The target is a DUF7683 domain-containing protein from Flavobacterium, and the sequence used here may be just one domain of it.

Target sequence: MPYKRNNIVKIVTYIQESEYSNDLINREINCSHIPITILRTIFNNVGDDYEMFLPYEINLEKSITLNSFMNPPIMFDFSKYEYALQRYGDYEAI

The binder is a nanobody of 119 residues, starting from this sequence: QVQLVESGGGLVQAGGSLRLSCAASGIIGRIRFMGWYRQAPGKERELVAGINVRRDYTYYADSVKGRFTISRDNAKNTVYLQMNSLKPEDTAVYYCAAIRRSPESSRYWGQGTQVTVSS

The two are predicted to dock like this:
């Protein structure tokens, strides 16, 4: 796992919901329970980005598959928002 | 459209330092990743260091950890790669990359800057 910053305790995965007209994030939905091996299958063309550090766009097909792992399901609204899968290092809260 | 302009490459002795710069312009409001790739002769281009611009999470390849540092300036349209303790194995063309939405549809490249580390 690539790591550089201070005491990163875990990698977290979010679905970022953002507005089409600007770059503002409306919300982030935690989906860190989904293993990276499953994420690589869903996005199936990550190339050499084995840790999925890069942002990945979520289309309708992927949203349905991702929702099968969510409880409660995410209410996607593609008429208003675009969505991306993003993974980060998260620091230990002190 | 995003345009990336790299600078700061050159010839340096082993153990030396270089600082690369990459300035982004154009439609930059949706950039979600900026980073540095490198390509040595006969090898594939590899991600060396990157920064996720919304959370400022940084990534480093194992071969450069502890020696290279990626950073962004206050304008957030420029990224830097501080390269310390350079080795001959670091010799490559270094490319800045930016991703607006997704690697498949919105990855942009600079023209590259040569880094040569002599022994």
């Amino acid at each position: 796992m690539p790591y550089k910053r201070n005491n990163i305790v875990k990698i977290v995965t979010y679905i970022q919901e953002s507005e089409y007209s600007n770059d503002l994030i409306n919300r982030e939905i935690n989906c860190s329970h989904i293993p990276i091996t499953i994420l690589r299958t869903i996005f199936n063309n990550v190339g050499d980005d084995y840790e999925m550090f890069l942002p990945y766009e979520i289309n309708l097909e992927k949203s349905i598959t991702l929702n099968s792992f969510m409880n409660p399901p995410i209410m996607f609204d593609f008429s208003k928002y675009e969505y991306a899968l993003q993974r980060y290092g998260d620091y230990e809260a002190i | 459209q995003v345009q990336l302009v790299e600078s700061g490459g050159g010839l340096v002795q082993a153990g030396g330092s270089l600082r690369l710069s990459c300035a982004a312009s154009g439609i930059i409001g949706r950039i979600r990743f900026m980073g540095w790739y490198r390509q040595a002769p006969g090898k594939e281009r590899e991600l060396v260091a990157g920064i996720n611009v919304r959370r400022d999470y940084t990534y480093y390849a194992d071969s450069v950890k502890g020696r290279f540092t990626i950073s962004r300036d206050n304008a957030k349209n420029t990224v830097y790669l501080q390269m310390n303790s350079l080795k001959p194995e670091d010799t490559a063309v270094y490319y800045c990359a930016a991703i607006r939405r997704s690697p498949e549809s919105s990855r942009y490249w600079g023209q590259g800057t040569q880094v040569t580390v002599s022994s």

The site combines a face of beta strands, including the target's Gln16, Glu28, Glu82, Ala84 and Tyr88, with loops bearing Asp23 and the stretch from Phe53 to Glu57. It thus mixes acidic and nonpolar groups, and the nanobody meets it with all three binding loops, CDR1 to CDR3. Residues are numbered sequentially along each chain, not by an antibody scheme.

Nothing here has been measured: every structure and every effect on binding is a model's prediction. Each variant is built on the running best, initially the starting design, and compared with it.

## Serine at position 50

Changing the binder's Gly50 to Ser gives a variant predicted to be far looser than the running best. This CDR2 glycine makes no lasting contact with the target, yet with serine the model cannot settle on a reliable complex. Glycine may supply space or backbone freedom that a side chain takes away. The change is dropped.

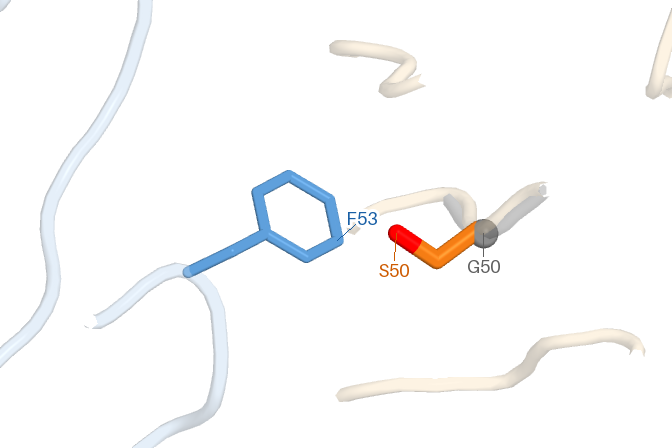
Gly50 to Ser, laid onto the earlier design's pose near Phe53, with the old side chain gray, the new one orange and the target's residues blue. Here and below, any dashes link polar atoms that lie close in one sampled model; a bond that most other predictions lack is treated as absent in the text.

## Lysine at position 50

Relative to the running best, Gly50 to Lys seems to strongly disfavor complex formation. Again no trustworthy pose emerges, so there are no new contacts to read. Since a small neutral side chain and a long charged one both fare badly, having a side chain at all may be the difficulty. Glycine stays.

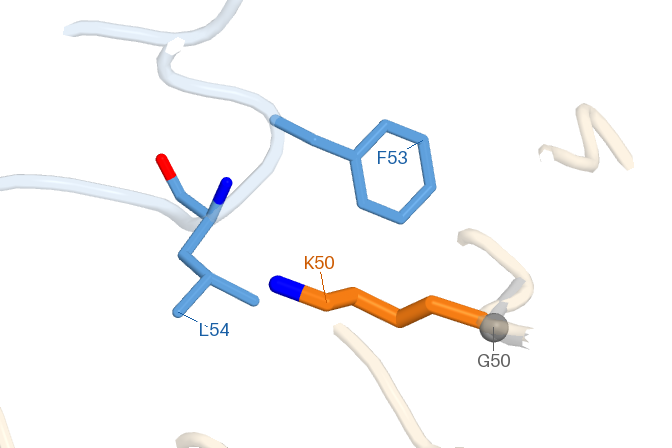
Gly50 to Lys, laid onto the earlier design's pose, with the target's Phe53 and Leu54.

## Positions 33 and 101

Following Phe33 to Val and Arg101 to Phe, the binder is predicted to hold the target more tightly. In CDR1, Phe33 lies against the target's Leu54 and Pro55, whereas the smaller valine meets Phe53 and Pro55. In CDR3, Phe101 gives up arginine's salt bridge to the target's Glu57 but spreads across Tyr56, Glu57, Glu82 and Ala84. The binder's Arg100 also gains a salt bridge to the target's Glu82.

Broader nonpolar packing may outweigh the lost charge pair, though neither change can be credited alone. Both are carried forward.

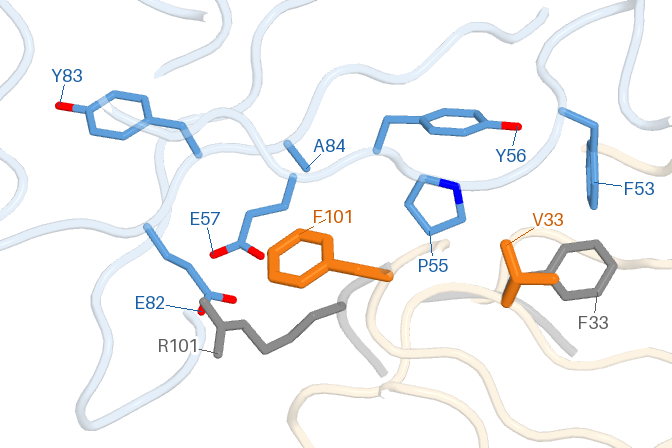
Phe33 to Val and Arg101 to Phe, with target residues including Phe53, Pro55, Glu57, Glu82 and Ala84.

## Positions 33 and 57

Val33 to Thr with Tyr57 to Ser likely makes a looser binder. Threonine keeps valine's contact with the target's Pro55 but loses Phe53. In CDR2, Tyr57 covers the target's Phe53, Tyr88 and Gly89; serine still touches Tyr88 and hydrogen-bonds to the Gly89 backbone, but it too loses Phe53. The pose shifts, and uncovering that aromatic ring is a plausible cost. Neither change is kept.

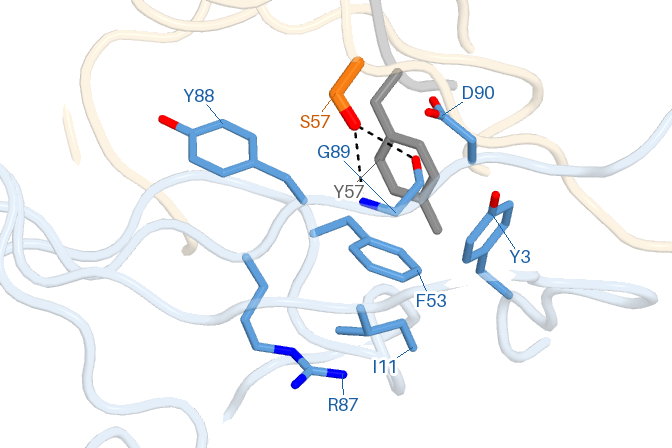
Tyr57 to Ser, with target residues including Phe53, Arg87, Tyr88 and Gly89.

## Position 28

Given Ile28 to Lys, the variant is expected to surpass the running best in binding. Neither side chain at this CDR1 position holds a steady contact with the target. Elsewhere, the binder's Arg32 gains packing against the target's Gln86, while its Arg54 loses hydrogen bonds to Gln16 and Ser18. Added positive charge might suit the acidic site, but the contacts do not explain the gain. Lys28 joins the running best.

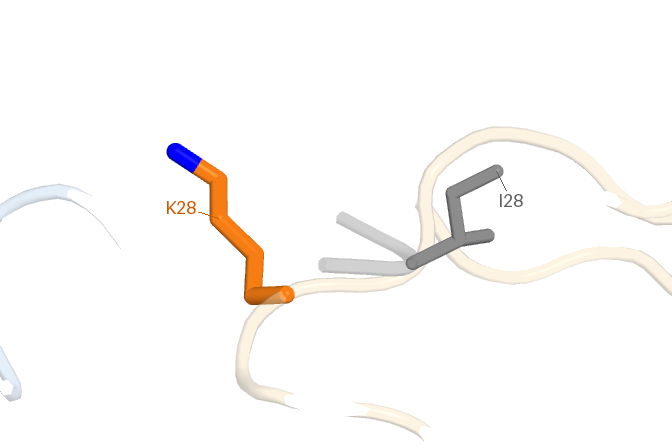
Ile28 to Lys, with the old binder laid onto the new pose and no target residue near enough to draw.

## Positions 52 and 54

The pairing of Asn52 to Ala and Arg54 to Ile, both in CDR2, is probably looser than the running best. Asn52 only grazes the target's Gln86, Arg87 and Tyr88, and alanine settles against Tyr88. Ile54 preserves arginine's packing on the target's Ile25 but cannot form its salt bridge with Glu28. That lost charge pair may account for the result, although the changes are not separated. Both are discarded.

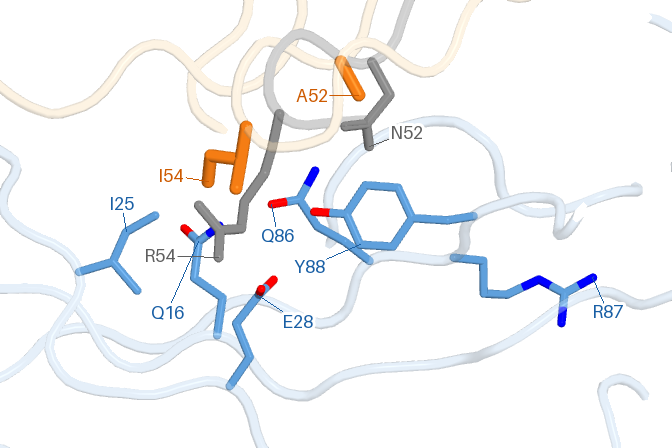
Asn52 to Ala and Arg54 to Ile, with target residues including Ile25, Glu28 and Tyr88.

## Positions 102 and 103

Ser102 to Ala with Pro103 to Ser seems to favor complex formation in the model. Like the serine it replaces, Ala102 rests on the target's Leu54 and Tyr56 and forms a backbone-to-backbone hydrogen bond with Pro55. Position 103 has no persistent contact before or after. In CDR2, the binder's Asn52 and Arg54 gain packing on the target's Tyr88, while a few contacts elsewhere lapse.

Alanine may suit its nonpolar neighbors, or CDR3 may sit more comfortably without proline; the contacts do not decide. Both changes are carried forward.

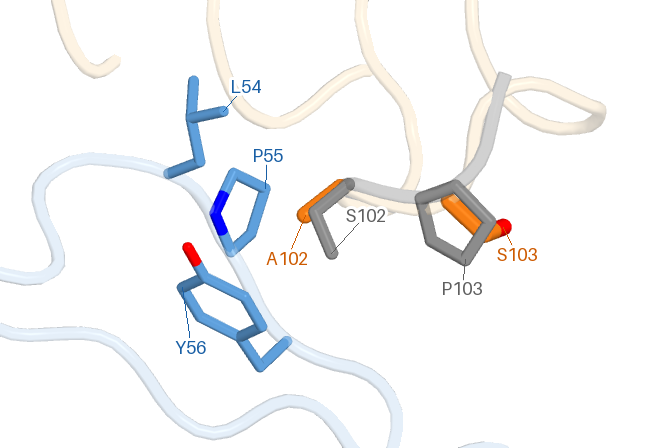
Ser102 to Ala and Pro103 to Ser, with the target's Leu54, Pro55 and Tyr56.

## Positions 30 and 32

Following Arg30 to Ser and Arg32 to His in CDR1, the binder is predicted to bind much less tightly. Arg30 forms a salt bridge with the target's Asp23, hydrogen-bonds to Gln16 and lies against Ile25. Arg32 forms a salt bridge with Glu82, hydrogen-bonds to Gln16 and Ser18, and rests on Pro55, Ala84 and Gln86.

The replacements still make hydrogen bonds, Ser30 to Asp23 and Glu82 and His32 to Gln16 and Gln86, but neither forms a salt bridge. Shorter, largely neutral side chains appear to be poor substitutes on this acidic patch. The arginines stay.

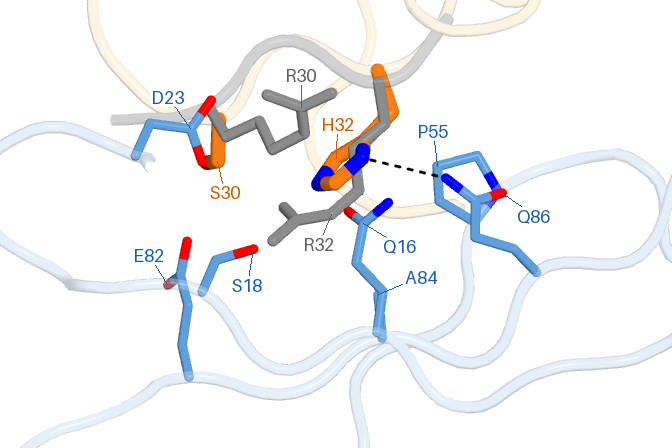
Arg30 to Ser and Arg32 to His, with target residues including Gln16, Ser18, Asp23 and Glu82.

## Valine at position 50

Gly50 to Val likely yields a looser binder than the running best. Glycine now just brushes the target's Phe53, and valine packs against it, but the binder's Asn52 and Arg54 lose their packing on the target's Tyr88. Filling this space may displace CDR2, so an added hydrophobic contact need not help. The change is dropped.

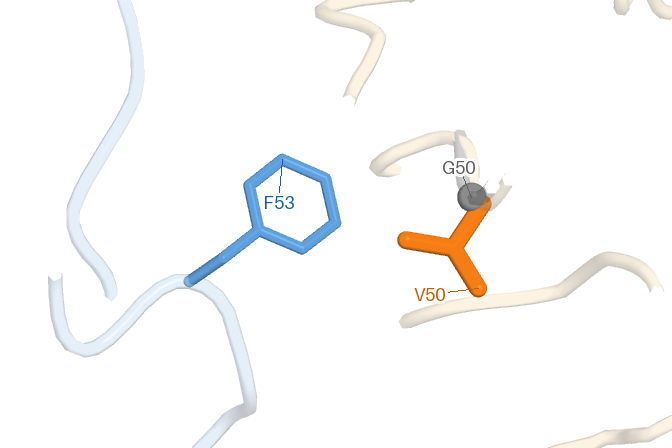
Gly50 to Val, beside the target's Phe53.

## Position 56

Given Asp56 to Asn, the variant is expected to roughly equal the running best in binding. This CDR2 aspartate only skims the target's Tyr91, and asparagine makes no steady contact. The charge at this peripheral position seems to matter little, and Asp56 is retained.

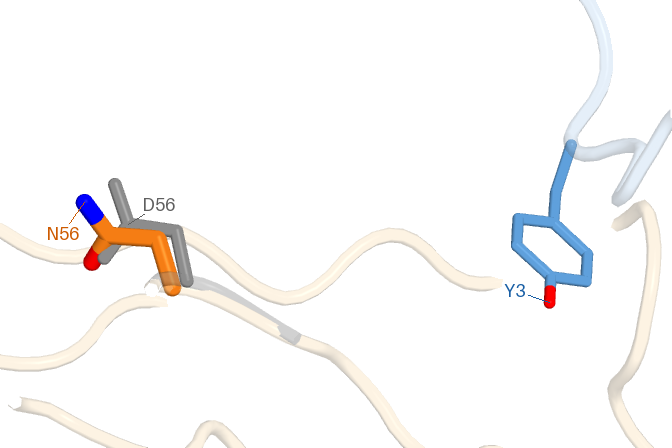
Asp56 to Asn, with the target's Tyr3.

## Aspartate at position 50

Gly50 to Asp is probably looser than the running best. Aspartate makes only glancing contact with the target's Leu54, while the binder's Val33 and Tyr59 both lose Phe53. A carboxylate is a poor match for these nonpolar neighbors, but the penalty shared by serine, lysine and valine suggests a more general lack of room. Glycine remains.

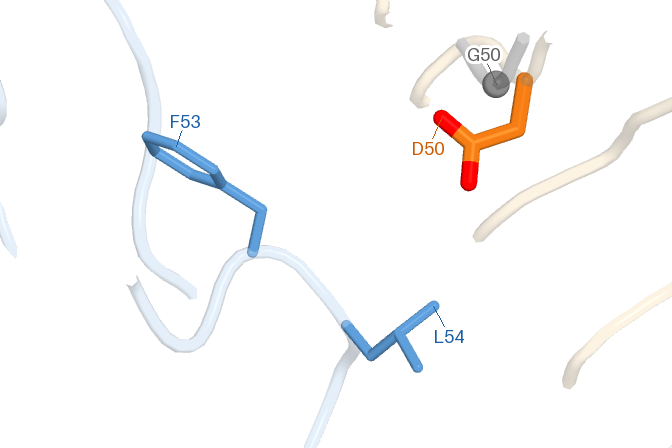
Gly50 to Asp, with the target's Phe53 and Leu54.

## Position 32

Relative to the running best, Arg32 to Val is predicted to strongly disfavor complex formation. Valine reaches only the target's Pro55, forfeiting the Glu82 salt bridge, the hydrogen bonds to Gln16 and Ser18, and the packing on Ala84 and Gln86. The binder's Arg30 also loses its salt bridge to the target's Asp23. This single change isolates Arg32, whose length and charge appear to organize the CDR1 contacts. It is retained.

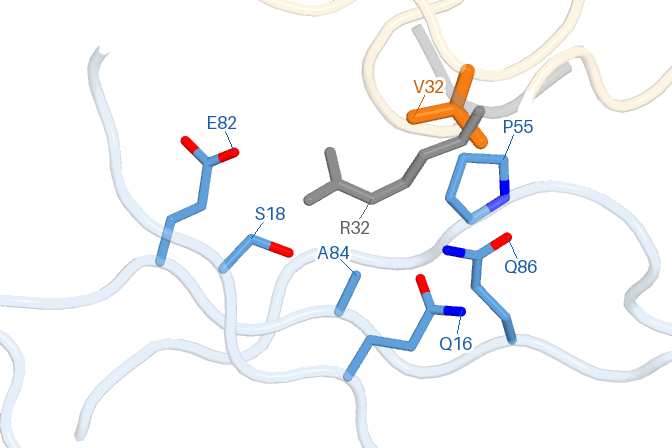
Arg32 to Val, with the target's Gln16, Ser18, Pro55, Glu82, Ala84 and Gln86.

## Position 101

Following Phe101 to Asn, the binder is expected to bind less tightly. The ring lies across the target's Glu57, Glu82 and Ala84, whereas asparagine touches Tyr56 and Glu57. Like the original arginine, it does not pack on Glu82 or Ala84, suggesting that a broad nonpolar face is useful for covering them. Phe101 stays.

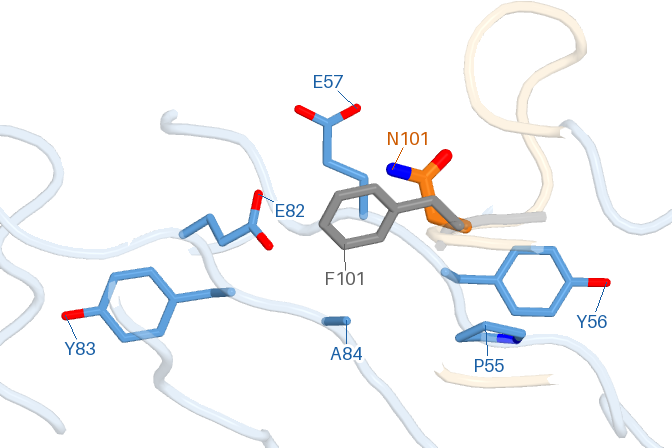
Phe101 to Asn, with target residues including Tyr56, Glu57, Glu82 and Ala84.

## Positions 57 and 58

Tyr57 to Thr with Thr58 to Leu likely makes the binder neither tighter nor looser. Thr57 loses the target's Arg87 but keeps Phe53, Tyr88 and Gly89, adding Tyr91 and a hydrogen bond to the Gly89 backbone. Position 58 stays at the fringe of the interface. Unlike the earlier serine, threonine still reaches Phe53, perhaps thanks to its methyl group, though the accompanying changes differ. The running best is unchanged.

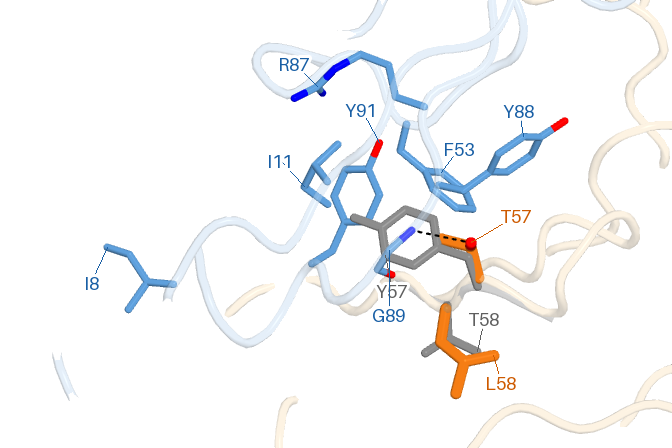
Tyr57 to Thr and Thr58 to Leu, with target residues including Phe53, Tyr88, Gly89 and Tyr91.

## Positions 51 and 102

Given Ile51 to Val and Ala102 to Pro, the variant is expected to fall short of the running best in binding. Either residue at 51, in CDR2, scarcely meets the target's Phe53. Pro102 keeps the packing on the target's Leu54 and Tyr56, but the backbone hydrogen bond to Pro55 disappears. Proline has no amide hydrogen to donate, which makes it the likelier cause, though it is not tested alone. Neither change is kept.

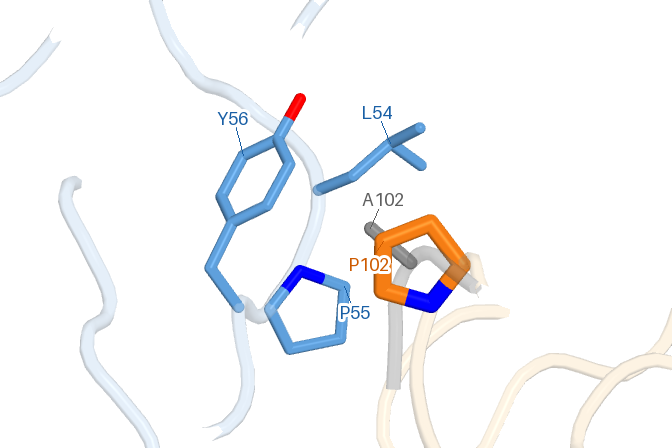
Ala102 to Pro, with the target's Leu54, Pro55 and Tyr56.

## Positions 54 and 58

Arg54 to Lys with Thr58 to Ile is probably indistinguishable from the running best in binding. Lysine loses the target's Tyr88 but preserves the packing on Ile25 and the salt bridge to Glu28, while position 58 remains marginal. Set beside the earlier isoleucine at 54, this suggests that positive charge matters more there than arginine's particular shape. The running best stands.

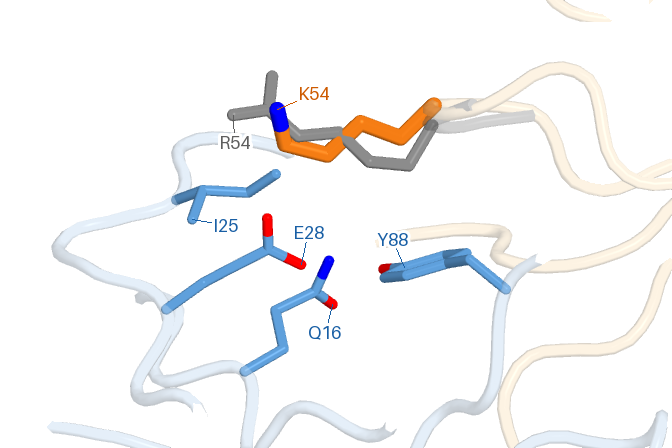
Arg54 to Lys, with the target's Gln16, Ile25, Glu28 and Tyr88.

## Positions 30 and 52

Arg30 to Phe with Asn52 to Arg seems to disfavor complex formation in the model. Phe30 covers the target's Gln16, Ser18, Asp23 and Ile25 but makes none of arginine's polar bonds. Arg52 trades packing on the target's Tyr88 for contact with Phe53 and hydrogen bonds to Gln86 and the backbones of Phe53 and Arg87. Meanwhile, the salt bridge to the target's Glu28 passes from the binder's Arg54 to Arg55. The new bonds may not repay the loss at Asp23, but the two effects cannot be separated. Both changes are dropped.

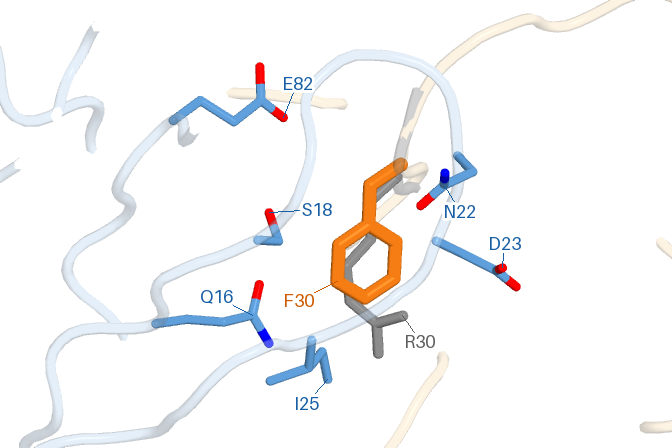
Arg30 to Phe, with target residues including Gln16, Ser18, Asp23 and Ile25.

## What the target wants

The overall best design carries Ile28 to Lys, Phe33 to Val, Arg101 to Phe, Ser102 to Ala and Pro103 to Ser. It is predicted to bind far better than the starting design, with a confidently modelled interface.

Final sequence: QVQLVESGGGLVQAGGSLRLSCAASGIKGRIRVMGWYRQAPGKERELVAGINVRRDYTYYADSVKGRFTISRDNAKNTVYLQMNSLKPEDTAVYYCAAIRFASESSRYWGQGTQVTVSS

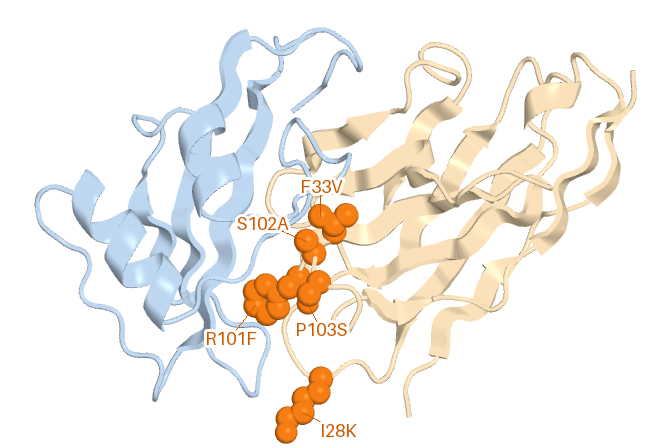
The whole final complex, with the target pale blue, the binder pale orange and the side chains that differ from the start as orange spheres.

The predictions favor long, positive side chains facing the target's acids. The clearest case is the binder's Arg32 at Glu82, which Arg100 also engages. Results from paired changes support Arg30 at the target's Asp23 and either arginine or lysine at binder position 54, opposite Glu28. Lys28 is favored too, without a direct contact.

Nonpolar packing supplies most of the rest. The binder's Val33, Leu47, Tyr57 and Tyr59 gather around the target's Phe53, and threonine appears acceptable at 57. The binder's Phe101 covers the target's Glu57, Glu82 and Ala84, while Ala102 sits on Leu54 and Tyr56 with its backbone bonded to Pro55. Binder positions 56 and 58 seem tolerant.

The predictions argue against replacing Gly50, removing the charges at 30, 32 or 54, putting a small polar residue at 101 or proline at 102, and giving up coverage of the target's Phe53.